The target is a DUF5615 domain-containing protein from Poribacteria bacterium.

Target sequence: MRPRFLLDEDMDPEVRVHLQKKQPKIEVLVIGDPGVPPKSTPDPIILEWIERNNYILVTNNRKTMPGHFENHLKTGGHVPGILIFRKKYAIRPILEMLEIIWAASDAEEYRNKIEYLPL

Starting binder sequence: NEKQIALKARREIIKLLFEIKISSDALKVFAEIIEKNGGKASLELVRLELEAIKNIASAKKKIEELMKKYAGNPFMAKKAEVFKELVKEN

Structure prediction before any mutation:
């Protein structure tokens, strides 16, 4: 099964536009879209949403997301996966990393994990 | 176990794809072959990935290095013969 991405609020929303232009089959949602958690949604609620909807969260939140993830698992929750960038990258490296992960990964390999990008 | 070895091999291939800056067109073909095989994480994936990457001339040297790295693994040794034939044909 291919990874499905939810871009966190701290991601440049142009990432979706360019990524889908390069590969239209990639499923990408952005925080704030209709039917998706609105901007400023607390991280614990975002984790519940991705669990229900089977999206891998893509974020720059290196500081607080790991703690929220651990608490989510401790309370019996699950995540499809969380991808955290090791630093702020320009848009082109972000696109390259996500396209390769989509093409070469099985979505299941990210289950209940945080992975730091680049791998 | 076999599943864990397959995941490790997949991760090495992902890193290689990053290093060679594989084209979007080649990734499309690769993604289609993975989808047809149910996204399997088996070590058969190495052979299928090579078949998917039609324009891997710039990647051939890097793929040969990966094959050497795993050559001591009995599971990978059988695949080295198949890989040599695929590279030779392209």
């Amino acid at each position: 099964m291919r990874p499905r991405f939810l871009l966190d609020e701290d991601m440049d929303p142009e990432v979706r536009v360019h990524l889908q232009k390069k590969q239209p089959k990639i499923e990408v949602l952005v925080i704030g879209d209709p039917g998706v958690p609105p901007k400023s949604t607390p991280d614990p609620i975002i984790l519940e949403w991705i669990e229900r909807n089977n999206y891998i969260l893509v974020t720059n939140n290196r500081k607080t997301m790991p703690g929220h993830f651990e608490n989510h698992l401790k309370t019996g929750g699950h995540v499809p996966g969380i991808l955290i960038f090791r630093k702020k990258y320009a848009i082109r490296p972000i696109l390259e990393m996500l396209e390769i992960i989509w093409a070469a990964s099985d979505a299941e390999e990210y289950r209940n994990k945080i992975e730091y990008l680049p791998l | 176990n076999e599943k864990q070895i397959a995941l490790k091999a997949r991760r090495e291939i992902i890193k290689l794809l990053f290093e060679i800056k594989i084209s979007s067109d080649a990734l499309k073909v690769f993604a289609e072959i993975i989808e047809k095989n149910g996204g399997k994480a088996s070590l058969e994936l190495v052979r299928l990935e090579l078949e998917a990457i039609k324009n891997i001339a710039s990647a051939k040297k890097k793929i040969e290095e990966l094959m050497k790295k795993y050559a001591g693994n009995p599971f990978m040794a059988k695949k080295a013969e198949v890989f040599k034939e695929l590279v030779k044909e392209n």

Every complex described here is a model, and every binding outcome is a prediction drawn from those models rather than a measurement.

The first candidate is A26K+V82I, in the binder's first and third helices. The starting binder has no reliable placement on the target, so neither old residue has a known partner. The calculation strongly favors the pair, and this becomes the parent sequence. Neither new side chain holds a lasting contact with the target, so the effect may be indirect, and neither edit can be credited alone.

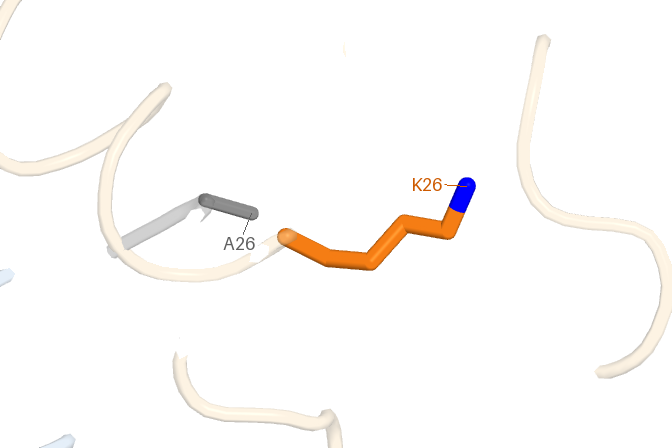
Close-up of A26K with no target residue near enough to draw; in these views the old side chain is gray, the new one orange and target residues blue. Throughout, dashed lines are the polar contacts of just the one model drawn; the text goes by what most predictions agree on, which may be fewer bonds.

K78E reverses the charge of a third-helix lysine that has no regular partner on the target. It is favored by the calculation and joins the parent sequence. Oddly, E78 lies near the target's like-charged D106. The binder also shifts: its R10 gains a salt bridge to D106, while its I22, S24 and L27 leave the target's I100 and E99. The new placement probably matters more than the glutamate's own contact, although it also brings binder D25 near target E96 and binder K28 near target R92.

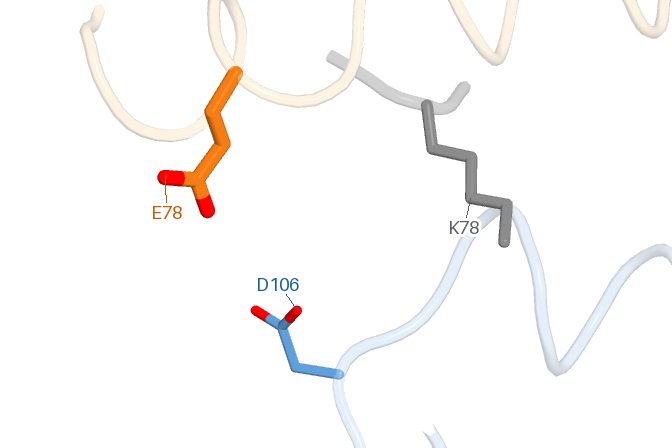
K78E beside target D106, with the old binder laid onto the new pose.

R10V+I14F alters two first-helix residues: R10 forms salt bridges with the target's D106 and E109, and I14 rests against its A104 and L119. The calculation strongly disfavors this candidate. V10 loses hold of the target, and although F14 adds target I100 to its partners, binder L7, R11 and F18 each lose a contact. Either the missing charge or the bulkier ring could be responsible.

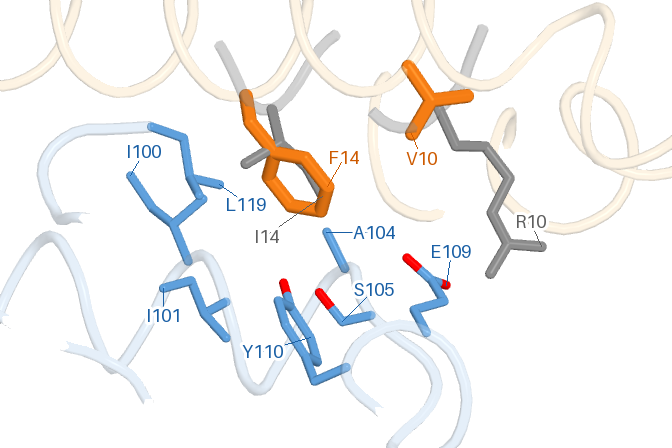
R10V+I14F among target I100, I101, A104, S105, E109, Y110 and L119.

K79Y replaces a third-helix lysine that lies against target A104 and pairs with D106, near the target's positive R2. It is heavily disfavored, and the model no longer settles on a placement. Lysine offers both a flexible hydrocarbon stem and a charged tip, a combination that a rigid, neutral ring probably cannot replace here.

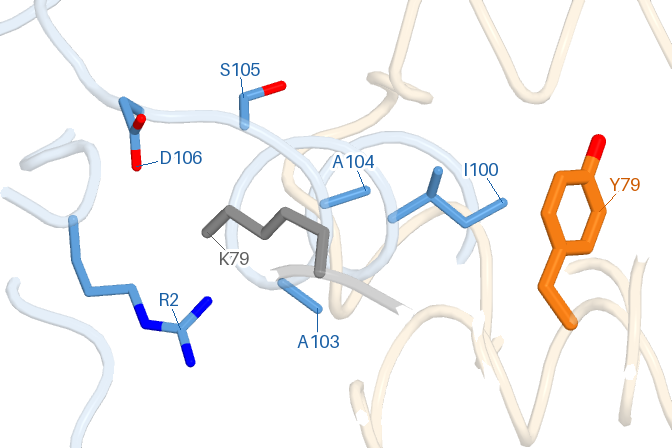
K79Y laid onto the earlier pose, with target R2, I100, A103, A104, S105 and D106.

In L17R, the old first-helix leucine sits against the target's I100. The calculation comes down firmly against the edit. No dependable complex emerges, plausibly because a charged group is costly to bury against isoleucine.

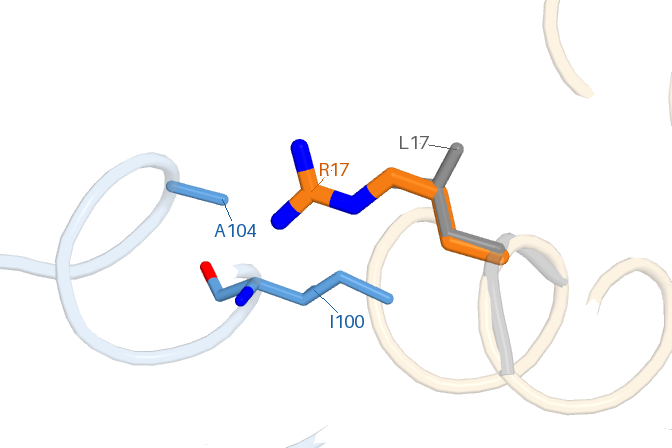
L17R laid onto the earlier pose, next to target I100 and A104.

Next is R11L+F18K, both in the first helix. R11 pairs with target E115 and leans on L119, while F18 nestles among the target's M97, I100, I101, L117, P118 and L119. This candidate is strongly disfavored. The binder docks differently, with L11 on target I100 and K18 making no lasting contact. Putting a charge into that nonpolar patch is a likely cause, though the edits are not separated.

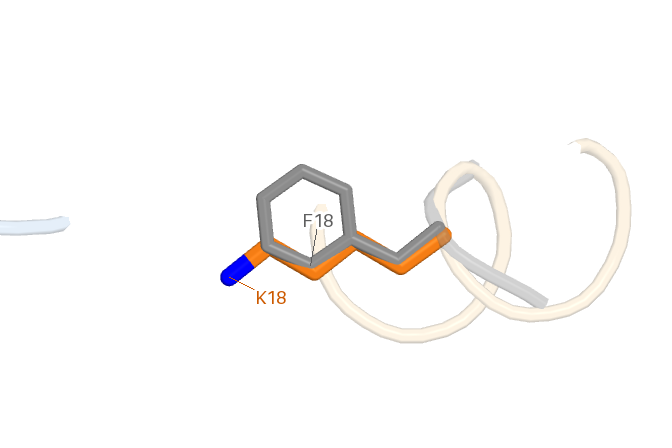
F18K with the old binder laid onto the new pose and no target residue close enough to draw.

N73S changes a binder loop residue with no consistent target contact. The calculation disfavors it by a wide margin. Serine finds no partner either, but the binder slides, regaining the contacts with target E99 and I100 that it gave up with K78E. Binder R10 loses target D106, and binder F18 loses target L117. Local contacts do not explain this; the loop may influence how the helices sit.

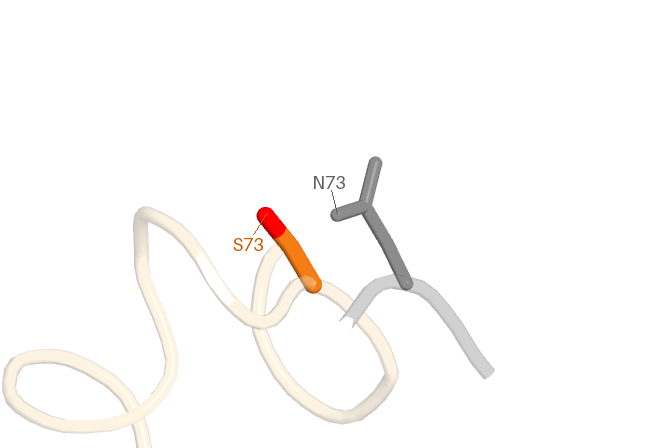
N73S with the old binder laid onto the new pose and no target residue within drawing range.

F18V+I82E shrinks the phenylalanine in the nonpolar patch and puts a charge at I82, which by now lies against target A103. The pair is disfavored by the calculation. V18 reaches only the target's M97 and I100, and binder L17 and K79 lose their packing on target I100 and A104. E82 gains a salt bridge to target R2 and binder L86 meets A103, but these gains apparently do not repay the lost packing.

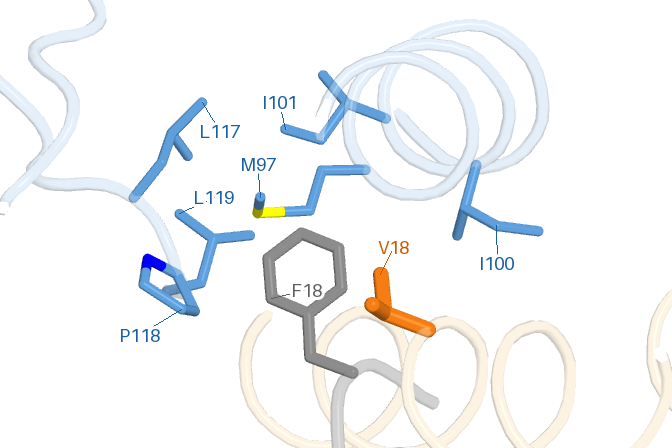
F18V with target M97, I100, I101, L117, P118 and L119.

L7M+R11Y edits the first-helix leucine that rests on target E109, along with the arginine that meets target E115 and L119. The result is strongly disfavored. With no trustworthy placement, there are no new contacts to inspect, and this candidate alone cannot apportion the blame.

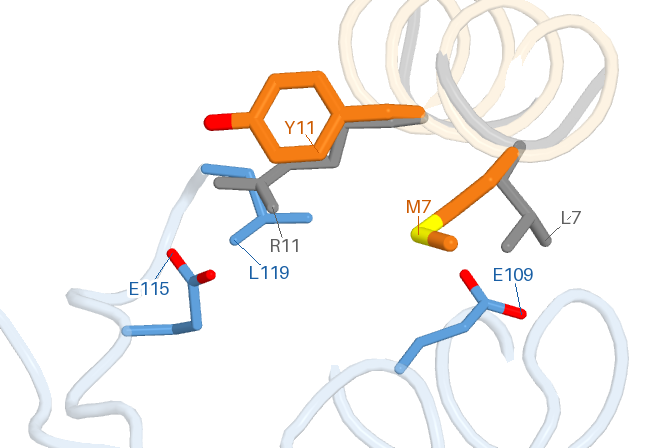
L7M+R11Y laid onto the earlier pose, with target E109, E115 and L119.

L7P puts proline in place of that same leucine on target E109. The calculation weighs heavily against it. P7 only grazes E109, and the binder shifts, bringing its S24 and L27 back to target E99. Proline lacks the backbone hydrogen that a helix uses for hydrogen bonding, so it may distort the first helix as well as shorten the side chain.

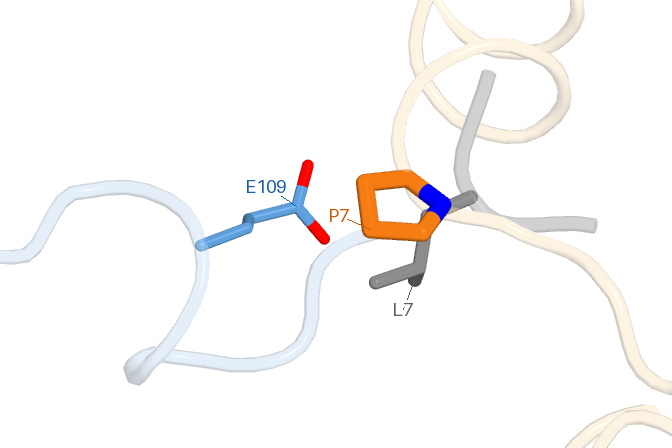
L7P next to target E109.

R11Y alone replaces the arginine that pairs with target E115 and lies along L119. It is strongly disfavored by the calculation. The binder adopts another pose, in which Y11 hydrogen-bonds to target E99 and sits on I100 and A103. The ring may fit poorly in the original site or prefer this other surface, and it could by itself account for the L7M+R11Y result.

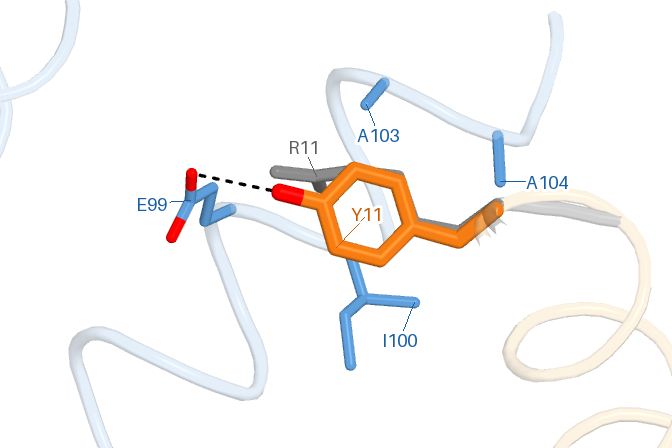
R11Y with target E99, I100, A103 and A104, the old binder laid onto the new pose.

K3F+R10N removes two positive charges from the first helix: K3 pairs with target E108, and R10 with target D106 and E109. The calculation sharply disfavors the combination. F3 finds no lasting partner, and N10 keeps only a hydrogen bond to E109. Binder K79 picks up a salt bridge to E109 and a hydrogen bond to the backbone of target A104, but loses its packing there. This acidic stretch seems to want positive partners, though neither edit is tested alone.

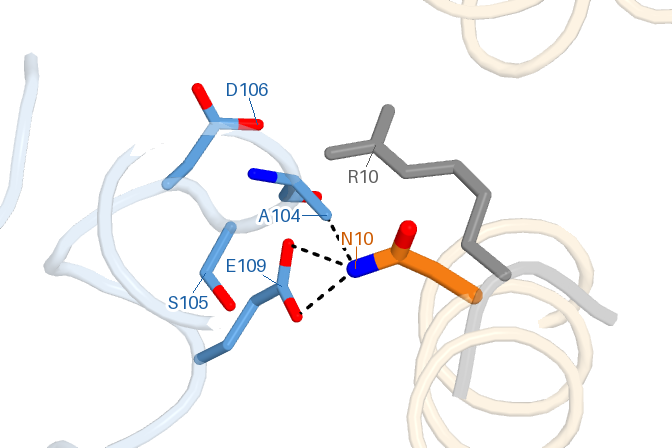
R10N with target A104, S105, D106 and E109.

K15L swaps a first-helix lysine that lies against target L119 for a fully nonpolar residue. It is strongly disfavored. L15 still meets L119, and the only loss is the contact between binder F18 and target L117, which hardly explains so large an effect.

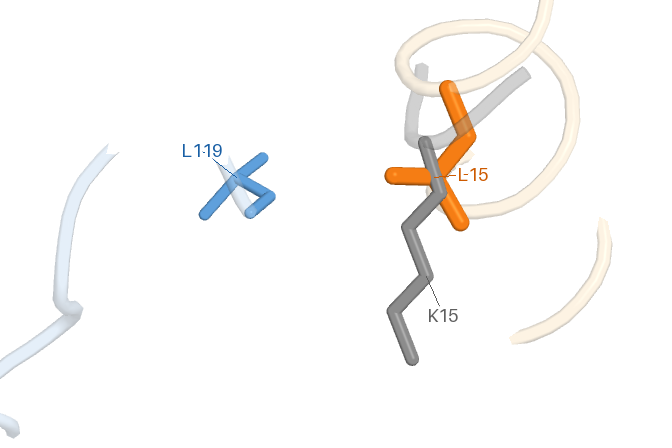
K15L beside target L119.

R11T places a small polar residue where arginine meets target E115 and L119. The calculation neither favors nor disfavors it, and the parent sequence keeps R11. T11 has no salt bridge and just brushes L119. The bridge therefore looks dispensable, which suggests that the trouble with tyrosine comes from the ring rather than the lost charge.

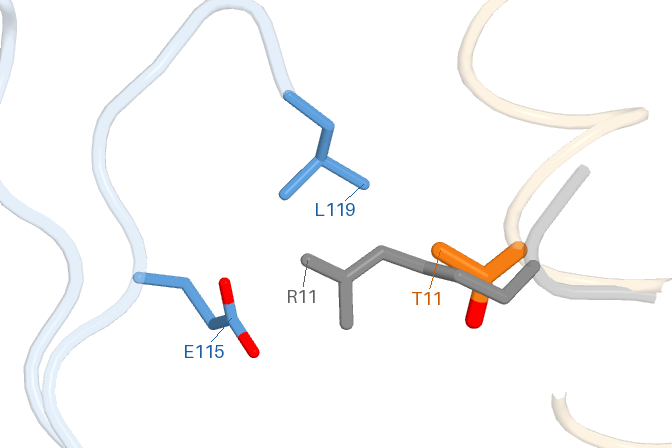
R11T with target E115 and L119.

I22S changes a first-helix isoleucine that only skims the target's P118. This edit is favored by the calculation and enters the parent sequence. S22 has no regular contact with the target, so no new interaction explains the gain. A small polar residue may simply suit this exposed edge better than a nonpolar one with little to cover.

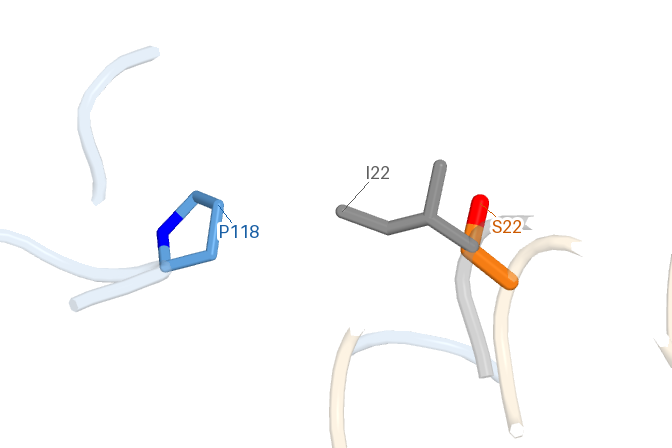
I22S near target P118.

R11I+I14D replaces the arginine at target E115 and L119, now also near the target's positive K113, and the isoleucine on target A104 and L119. The calculation strongly disfavors it, and no convincing complex forms. Since position 11 tolerates threonine, suspicion falls on aspartate, a charge placed against nonpolar residues, although isoleucine at 11 may contribute.

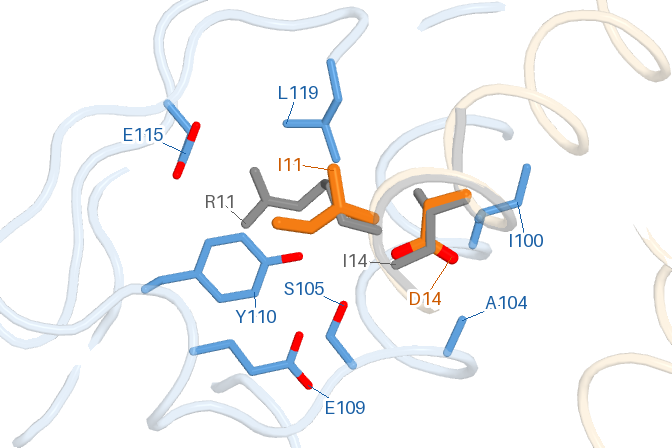
R11I+I14D laid onto the earlier pose, with target I100, A104, S105, E109, Y110, E115 and L119.

The best design carries A26K+V82I+K78E+I22S. The calculation strongly favors it over the start and models its interface with confidence.

Final binder sequence: NEKQIALKARREIIKLLFEIKSSSDKLKVFAEIIEKNGGKASLELVRLELEAIKNIASAKKKIEELMKKYAGNPFMAEKAEIFKELVKEN

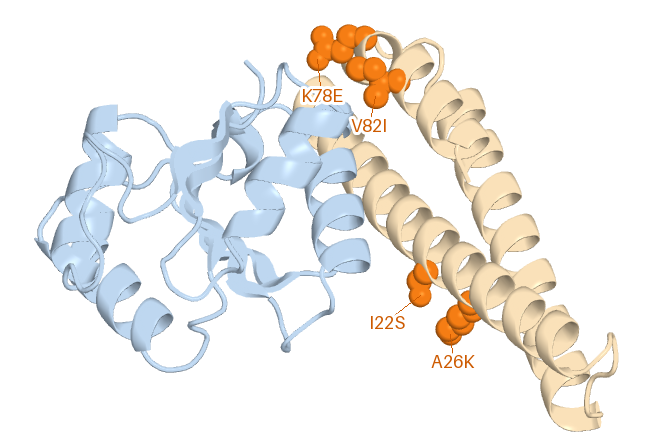
The final complex, with the target pale blue, the binder pale orange and side chains that differ from the start as orange spheres.

The predictions favor a binder that lays nonpolar side chains over the target's M97, I100, I101, A104 and L117 to L119. The first helix does most of this, with a large aromatic residue at 18 and aliphatic residues at 14 and 17, while binder I82, F83 and L86 in the third helix cover target A103 and A104. Beside that patch, the target's acidic D106, E108 and E109 are best met by long, positive side chains at binder positions 3, 10 and 79, with leucine at 7 resting on E109. For positions 3, 10, 14 and 18, the evidence comes only from paired edits.

The predictions also favor keeping lysine at binder position 15 and asparagine at 73, and using serine at 22 and glutamate at 78, for reasons the direct contacts leave unclear. Position 11 accepts arginine or threonine. They argue against charges in the nonpolar patch, tyrosine at 11 or 79, proline at 7, and giving up packing to gain a peripheral salt bridge.